# Mutating a minibinder against 3-hydroxyacyl-ACP dehydratase

Our target is a 3-hydroxyacyl-ACP dehydratase from Bacteroidota.

Target sequence: MTLINDLFEIMENSGNESSLTATIKLHPGHIIYKGHFPGHPVTPGVIQVQIVQELLENQLKRKLNLIEMPDCKFLKVLNPAEVKQLTVSIEYAGKDDLLNVKAIGKNDSGIFFKLSAVYHK

Starting binder: MSLEEILRREAEEIAEFVTREDVIRVIEKLKERDPDFRILARQLERVFRDLVEGKVGPDEFLKDISQLFPPDQIREIFEELLKVARRKREESQ

Here is the predicted structure of the unmutated complex.
């Protein structure tokens, strides 16, 4: 399932060999929100994890396989009707076949998620 | 009956018959099927633990699990735990 240009679109991004910052726009009319929940849409945590992976794959131009997530916190409900744009900041470092990642999704009102992940390249 | 009311009643049934040990076993089984359950296994365990130990009621529990998974995955999780709950209910009669 691909979320870029479906659930969300990238408004701005920048990065280098160890970091990526993206401002994304969520689409509150996306079908995942119809059943989750009418009148108060909620972005599931697994979708927030997928957003991070897809942004990283877009930056690195390769597929990644998530193998471990040592830490993951969902601190505020990510409601696309209230949160029009989200800033996702990703720091990553590779060694051999592994990529170690830390990501934060936030806006001016606070932090929506924080996670640490390990991907296989 | 609405989907939310169905899930609330099922959460009540799970809370009545499913133990913390049952939750752990079911989550281990779910992790083998789908990477999403493996990735958020710790959070999934906490949400069900709080329900079965009576720390939260069904409405707060449904809010918590809905922040983690979409409806089709919630249905998968509930199906496995309801099997346990209904077997234990039958054994108690």
């Amino acid at each position: 399932m691909t979320l870029i240009n479906d659930l969300f679109e990238i408004m701005e991004n920048s990065g280098n060999e160890s970091s990526l910052t993206a401002t994304i726009k969520l689409h509150p009319g996306h079908i995942i929100y119809k059943g989750h929940f009418p009148g108060h849409p909620v972005t599931p945590g697994v979708i927030q994890v997928q957003i991070v992976q897809e942004l990283l794959e877009n930056q690195l131009k390769r597929k990644l396989n998530l193998i471990e997530m040592p830490d993951c916190k969902f601190l505020k409900v990510l409601n696309p009707a209230e949160v029009k744009q989200l800033t996702v900041s990703i720091e990553y470092a590779g060694k051999d076949d592994l990529l170690n990642v830390k990501a934060i999704g936030k806006n001016d009102s606070g932090i929506f998620f924080k996670l640490s992940a390990v991907y296989h390249k | 009956m609405s989907l939310e009311e169905i899930l609330r009643r099922e959460a009540e049934e799970i809370a009545e018959f499913v133990t913390r040990e049952d939750v752990i076993r079911v989550i281990e089984k779910l992790k083998e099927r789908d990477p999403d359950f493996r990735i958020l296994a710790r959070q999934l365990e906490r949400v069900f633990r709080d329900l079965v130990e009576g720390k939260v009621g069904p409405d707060e529990f449904l809010k918590d699990i809905s922040q983690l998974f979409p409806p089709d995955q919630i249905r998968e999780i509930f199906e496995e735990l309801l099997k346990v709950a209904r077997r234990k209910r039958e054994e108690s009669q």

Every structure and every effect on binding here is a computed prediction, at best a reasonable guess, and none has been measured.

## 1. D36→A and L68→F

We begin with the starting binder as our reference and make two mutations, D36→A and L68→F. The binder's D36, in helix 3, rests against the target's V46. Its L68, in helix 4, lies against the target's F74 and forms backbone-to-backbone hydrogen bonds with G45 and V46.

When introduced into this binder, the pair is predicted to impair binding severely. No reliable pose emerges, so we have no new contacts to inspect. A phenyl ring may be too bulky where the backbones meet, but we cannot separate its effect from the loss of the aspartate.

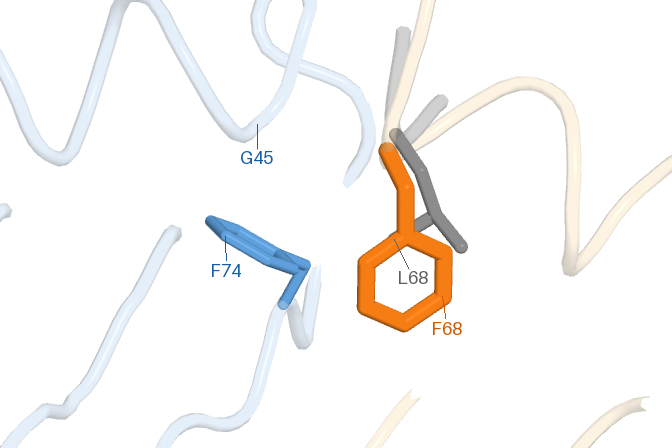
L68→F beside the target's G45 and F74, with the old side chain in gray, the new one in orange and target residues in blue. The close-ups each come from a single predicted structure, whose polar contacts are dashed; the text goes by what most predictions agree on, which may be fewer bonds.

## 2. E90→A

Next we try E90→A in helix 5, where the binder's glutamate has no lasting contact with the target. In the modelled complex, this variant binds about as favorably as the reference. The alanine makes no steady contact either, so the side chain here probably matters little to the interface. We keep E90.

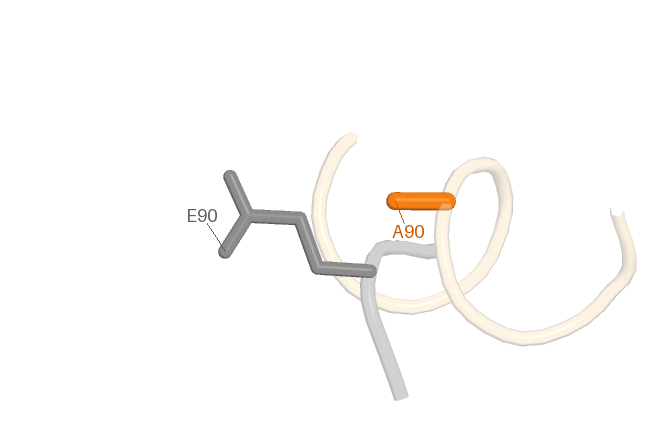
E90→A, with no target residue near enough to be drawn.

## 3. P70→Q

The binder's P70 sits in the loop between helices 4 and 5, against the target's P44. If the binder undergoes P70→Q, its complex is expected to form about as readily as before.

The glutamine stays on P44 and also reaches the target's I47. Perhaps a polar amide gains little from meeting these nonpolar side chains. The reference stays as it is.

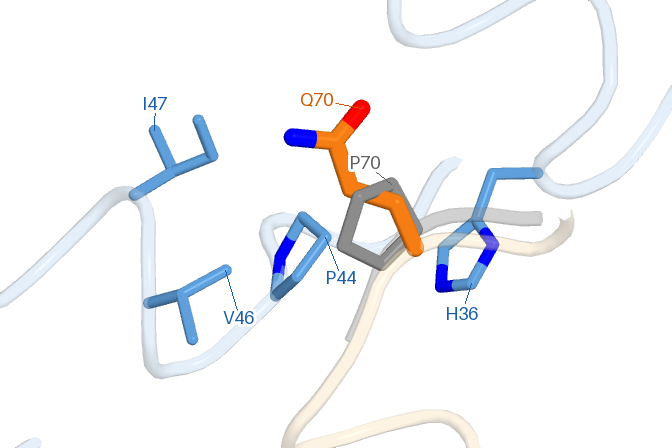
P70→Q with the target's H36, P44, V46 and I47.

## 4. Q43→L

Now consider Q43→L in helix 3. The binder's glutamine hydrogen-bonds to the backbone of C72, in a target strand. For this variant, predicted affinity falls far below the reference.

The binder no longer settles into a convincing pose. Leucine is similar in size to glutamine, but its side chain cannot form hydrogen bonds. The likely lesson is that this stretch of target backbone needs a polar partner.

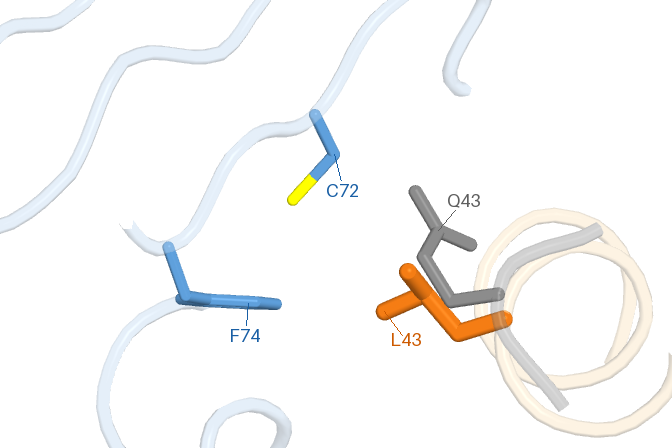
Q43→L, laid onto the earlier design's pose, with the target's C72 and F74.

## 5. L40→V and P71→Y

Here we combine L40→V and P71→Y. The binder's L40, in helix 3, nestles against the target's V46 and F74, while its P71, in helix 5, leans on the target's H36. Together, the mutations render the binder far less sticky in the prediction.

Again we have no trustworthy pose. The shorter valine might leave a hydrophobic gap, and tyrosine replaces a compact, rigid residue with a large one. Either or both could be responsible.

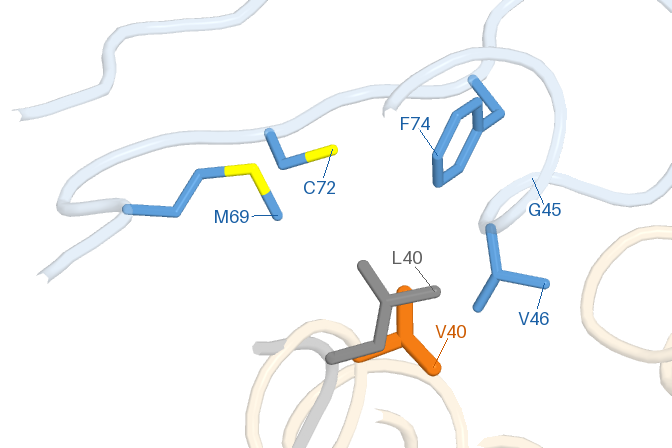
L40→V with the target's G45, V46, M69, C72 and F74.

## 6. Q67→D

We turn to Q67→D in helix 4. The binder's Q67 touches the target's V77 and shares a backbone-to-backbone hydrogen bond with G45. Introducing aspartate is predicted to impair binding.

The backbone bond survives, while the contact with V77 disappears. That loss need not be the cause: a negative charge held close to the target may be costly, since charged groups give up their surrounding water reluctantly.

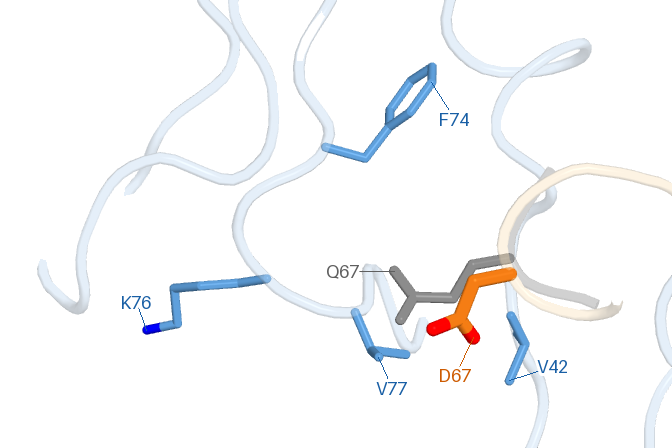
Q67→D with the target's V42, F74, K76 and V77.

## 7. L68→M

With L68→M we return to the binder leucine that lies on the target's F74 and pairs its backbone with G45 and V46. In the computed complex, this variant binds less favorably than the reference.

Methionine preserves the backbone bonds but loses F74, and the binder's R38 loses its hydrogen bond to the target's I67. Both replacements for L68 are hydrophobic, so shape may be what counts: branched leucine seems to fit where a slender, flexible chain does not.

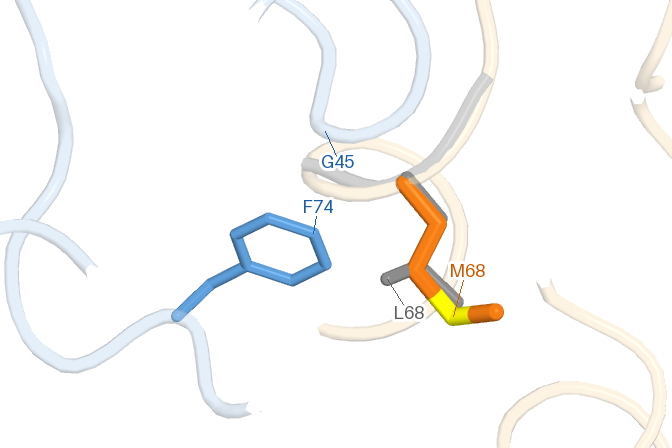
L68→M with the target's G45 and F74.

## 8. I39→L and R42→Y

This variant carries I39→L and R42→Y, both in helix 3. The binder's I39 sits against the target's L66 and M69, and its R42 hydrogen-bonds to the backbone of the target's P70. With both mutations, the complex is expected to form much less readily.

The leucine touches only L66, and the tyrosine finds no steady partner. Arginine is a long, flexible donor, well suited to reaching a backbone carbonyl. Losing it is a plausible cause, though this pair alone cannot establish that.

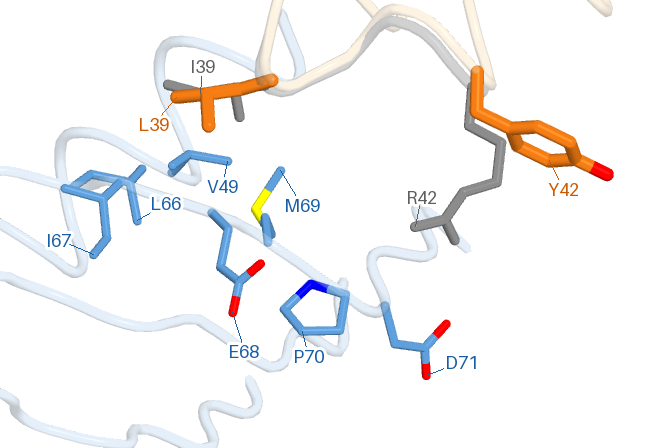
I39→L and R42→Y with the target's V49 and L66 through D71.

## 9. I39→V

I39→V trims a methyl group from the binder side chain that meets the target's L66 and M69. Predicted affinity roughly matches the reference.

Valine keeps L66 and trades M69 for the target's V49. Elsewhere, the binder's L40 picks up the target's G45, and its R38 lets go of the target's I67. These shifts may balance out, and we learn that the bond to I67 can be lost at little apparent cost. We retain isoleucine.

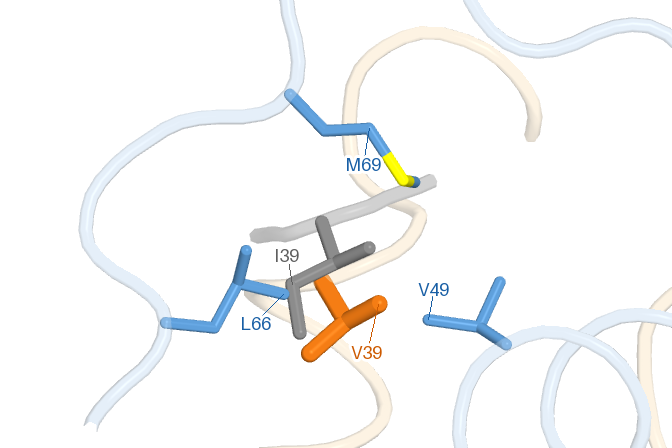
I39→V with the target's V49, L66 and M69.

## 10. D36→A and V47→A

Now we make D36→A and V47→A in helix 3. The binder's D36 touches the target's V46, whereas its V47 has no regular contact with the target. The pair leaves the binder less sticky in the model.

A36 no longer reaches V46, A47 stays out of contact, and the binder's R38 again loses the target's I67. Both variants containing D36→A fare poorly, which suggests that the aspartate is useful. Each has a second mutation, however, and V47 could matter to the binder's own fold.

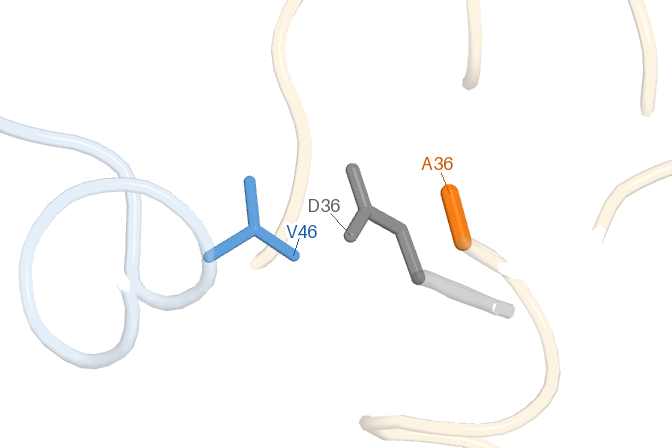
D36→A with the target's V46.

## 11. I39→Y

I39→Y puts an aromatic ring where the binder's isoleucine meets the target's L66 and M69. This mutation is predicted to have essentially no effect on binding.

Tyrosine lies against the target's L66 and I67 and hydrogen-bonds to the backbone of L66. The binder's L40 takes over M69, and its P70 gains the target's V46. The site appears accommodating, but added contacts do not automatically bring a gain. Our reference is unchanged.

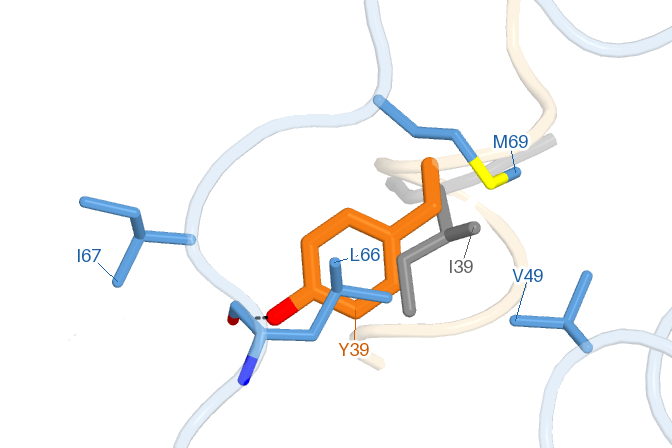
I39→Y with the target's V49, L66, I67 and M69.

## 12. I39→L

We now try I39→L by itself, at that same site beside the target's L66 and M69. In the modelled complex, it binds about as favorably as the reference, which we keep.

Leucine holds both contacts. The binder's P71 gains the target's G35, while its R38 loses the target's I67. Since I39→L is tolerated alone, the large drop in variant 8 probably comes from R42→Y, by itself or in combination.

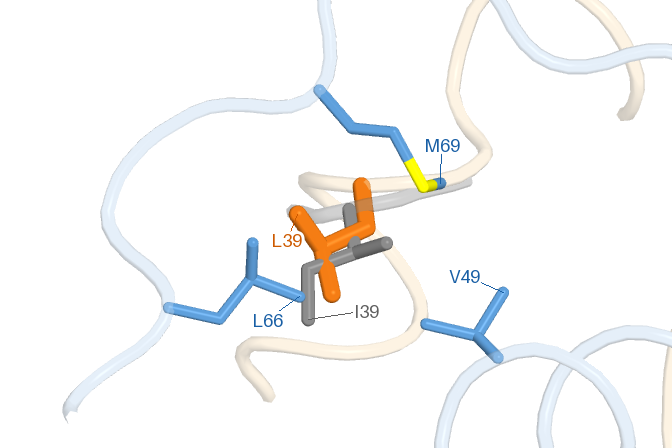
I39→L with the target's V49, L66 and M69.

## 13. S66→G

The binder's S66, in helix 4, touches the target's F37 and hydrogen-bonds through its own backbone to H36. If the binder undergoes S66→G, the complex is predicted to form more readily. This becomes our reference.

Glycine keeps the bond to H36 and gives up F37, so the contacts do not explain the gain. Possibly, removing the side chain relieves crowding or lets the backbone settle more comfortably against the target's loop.

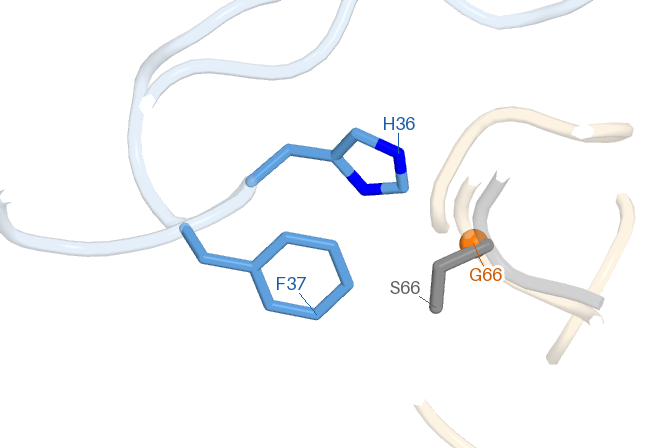
S66→G with the target's H36 and F37.

## 14. I74→F

On that background we make I74→F in helix 5, where the binder's isoleucine only grazes the target's H36. Computed affinity drops far below the reference.

The phenylalanine has no steady target contact, and the binder's L40 gains the target's M69. These small changes do not account for so large a loss. A rigid ring might disturb the packing of the binder's own helices.

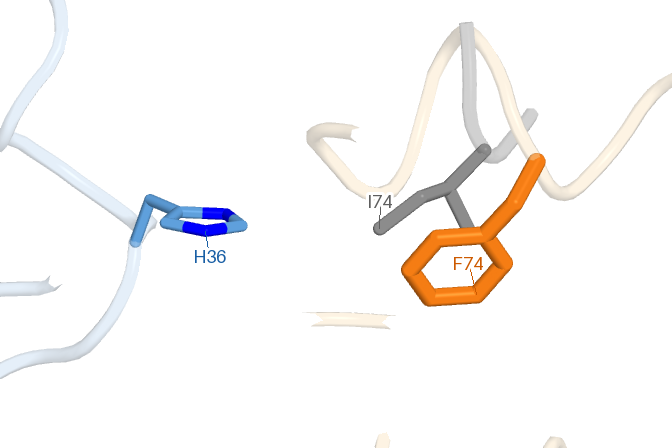
I74→F with the target's H36.

## 15. R42→E and Q67→R

Next come R42→E and Q67→R. The binder's R42 bonds to the backbone of the target's P70, while its Q67 pairs with the backbone of G45 and touches V77. These mutations render the binder less sticky in the prediction.

R67 keeps both of the glutamine's contacts, but E42 loses hold of the target. A negatively charged glutamate cannot donate a hydrogen bond to a carbonyl, so this fits our suspicion about R42. The new charge at position 67 may also contribute.

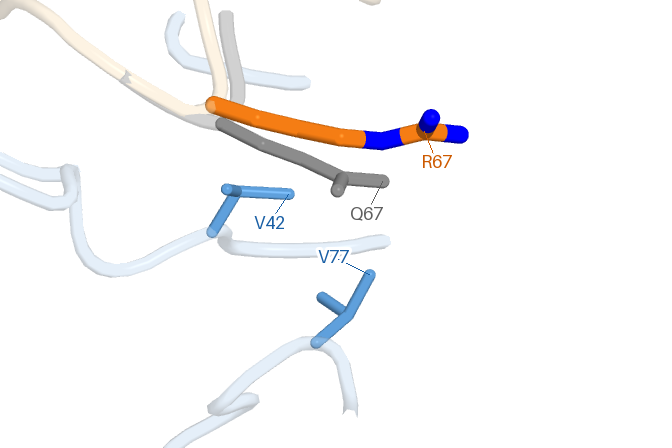
Q67→R with the target's V42 and V77.

## 16. I74→M

I74→M revisits the binder residue that brushes the target's H36. Introduced into the reference, it has no appreciable predicted effect on binding, and we leave it behind.

Methionine makes the same glancing contact. A flexible chain can presumably adapt to a space that phenylalanine's ring cannot.

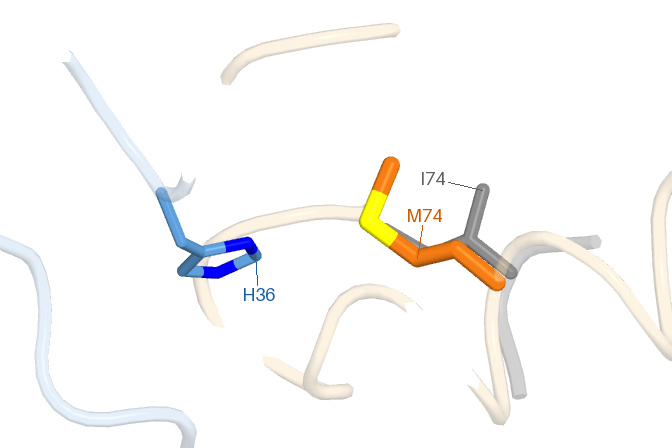
I74→M with the target's H36.

## 17. P70→L

We go back to the binder's loop for P70→L, replacing the proline that rests on the target's P44. In the computed complex, this variant binds more favorably than the reference, and we carry it forward with G66.

Leucine spreads across the target's P44, V46 and I47, and the binder's I39 gains the target's E68. Recall that glutamine also reached I47, with no clear benefit. The likely difference is that leucine covers this nonpolar patch with a wholly nonpolar side chain.

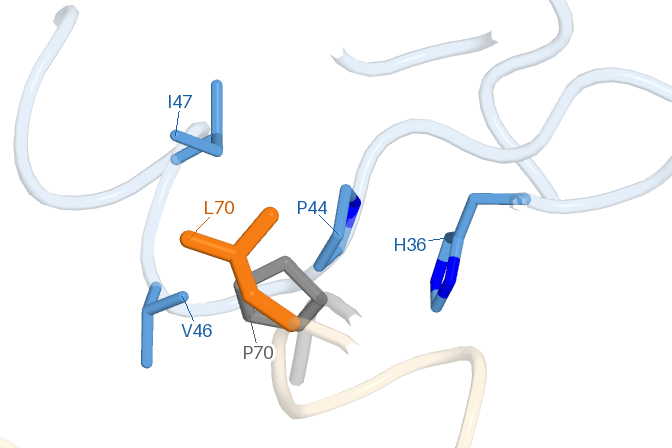
P70→L with the target's H36, P44, V46 and I47.

## 18. F61→L and Q67→N

Here we make F61→L and Q67→N, both in helix 4. The binder's F61 has no sustained target contact, while its Q67 touches the target's V77 and bonds to the backbone of G45. With this pair, the complex is expected to form more readily, and we adopt both mutations.

L61 remains out of contact, and N67 keeps the backbone bond but loses V77, so the contacts offer no explanation. Aspartate lost V77 too, which hints that its charge was the problem. Neutral asparagine may fit better, or L61 may help the binder's internal packing. We cannot assign the credit.

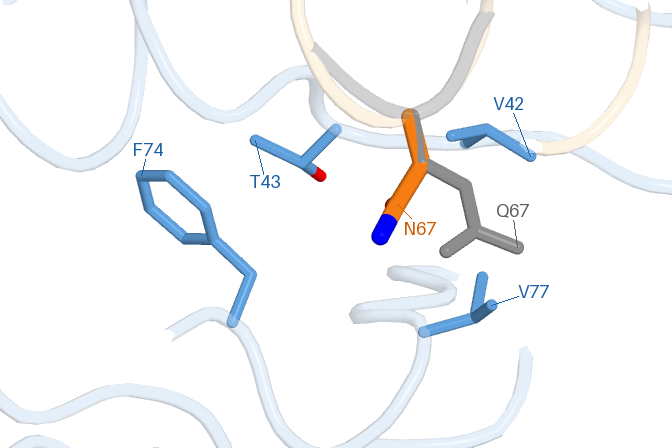
Q67→N with the target's V42, T43, F74 and V77.

## The resulting design

Our best design carries F61→L, S66→G, Q67→N and P70→L. It is predicted to bind far better than the starting binder, with a confidently modelled interface.

Final binder: MSLEEILRREAEEIAEFVTREDVIRVIEKLKERDPDFRILARQLERVFRDLVEGKVGPDELLKDIGNLFLPDQIREIFEELLKVARRKREESQ

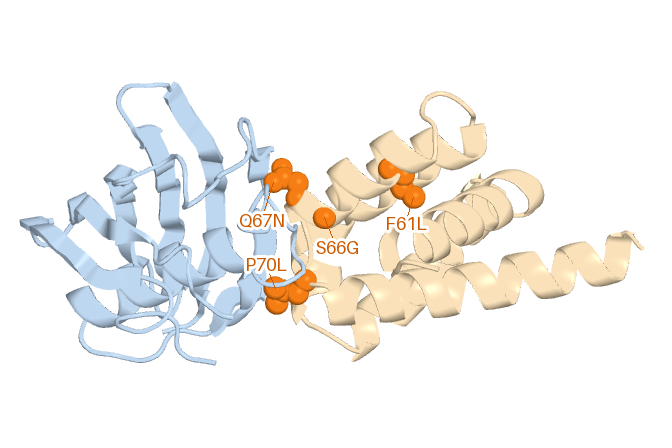
The whole final complex, with the target in pale blue, the binder in pale orange and side chains that differ from the start as orange spheres.

## What this target wants

First, the predictions favor polar partners for the target's backbone. From helix 3, the binder's R38 reaches L66 and I67, R42 reaches M69 and P70, and Q43 reaches C72. Q43 has the clearest support, and both variants that replace R42 lose ground.

Second, they favor well-fitted hydrophobic side chains. The binder's L40 and L68 meet the target's F74, its D36, L40 and F69 contact V46, and its L70 covers P44, V46 and I47. Binder position 39 is more forgiving, accepting valine, leucine or tyrosine.

Third, they favor a close backbone approach. The binder's G66 bonds to the target's H36, on which the binder's P71 also rests, and its N67 and L68 pair with the target's backbone around G45. Glycine suits position 66, and a neutral amide seems to suit 67.

The predictions argue against leucine at binder position 43, aspartate at 67, methionine at 68 and phenylalanine at 74. With less certainty, since these mutations come in pairs, they also discourage shortening D36 or L40, replacing R42, and placing aromatic rings at 68 or 71.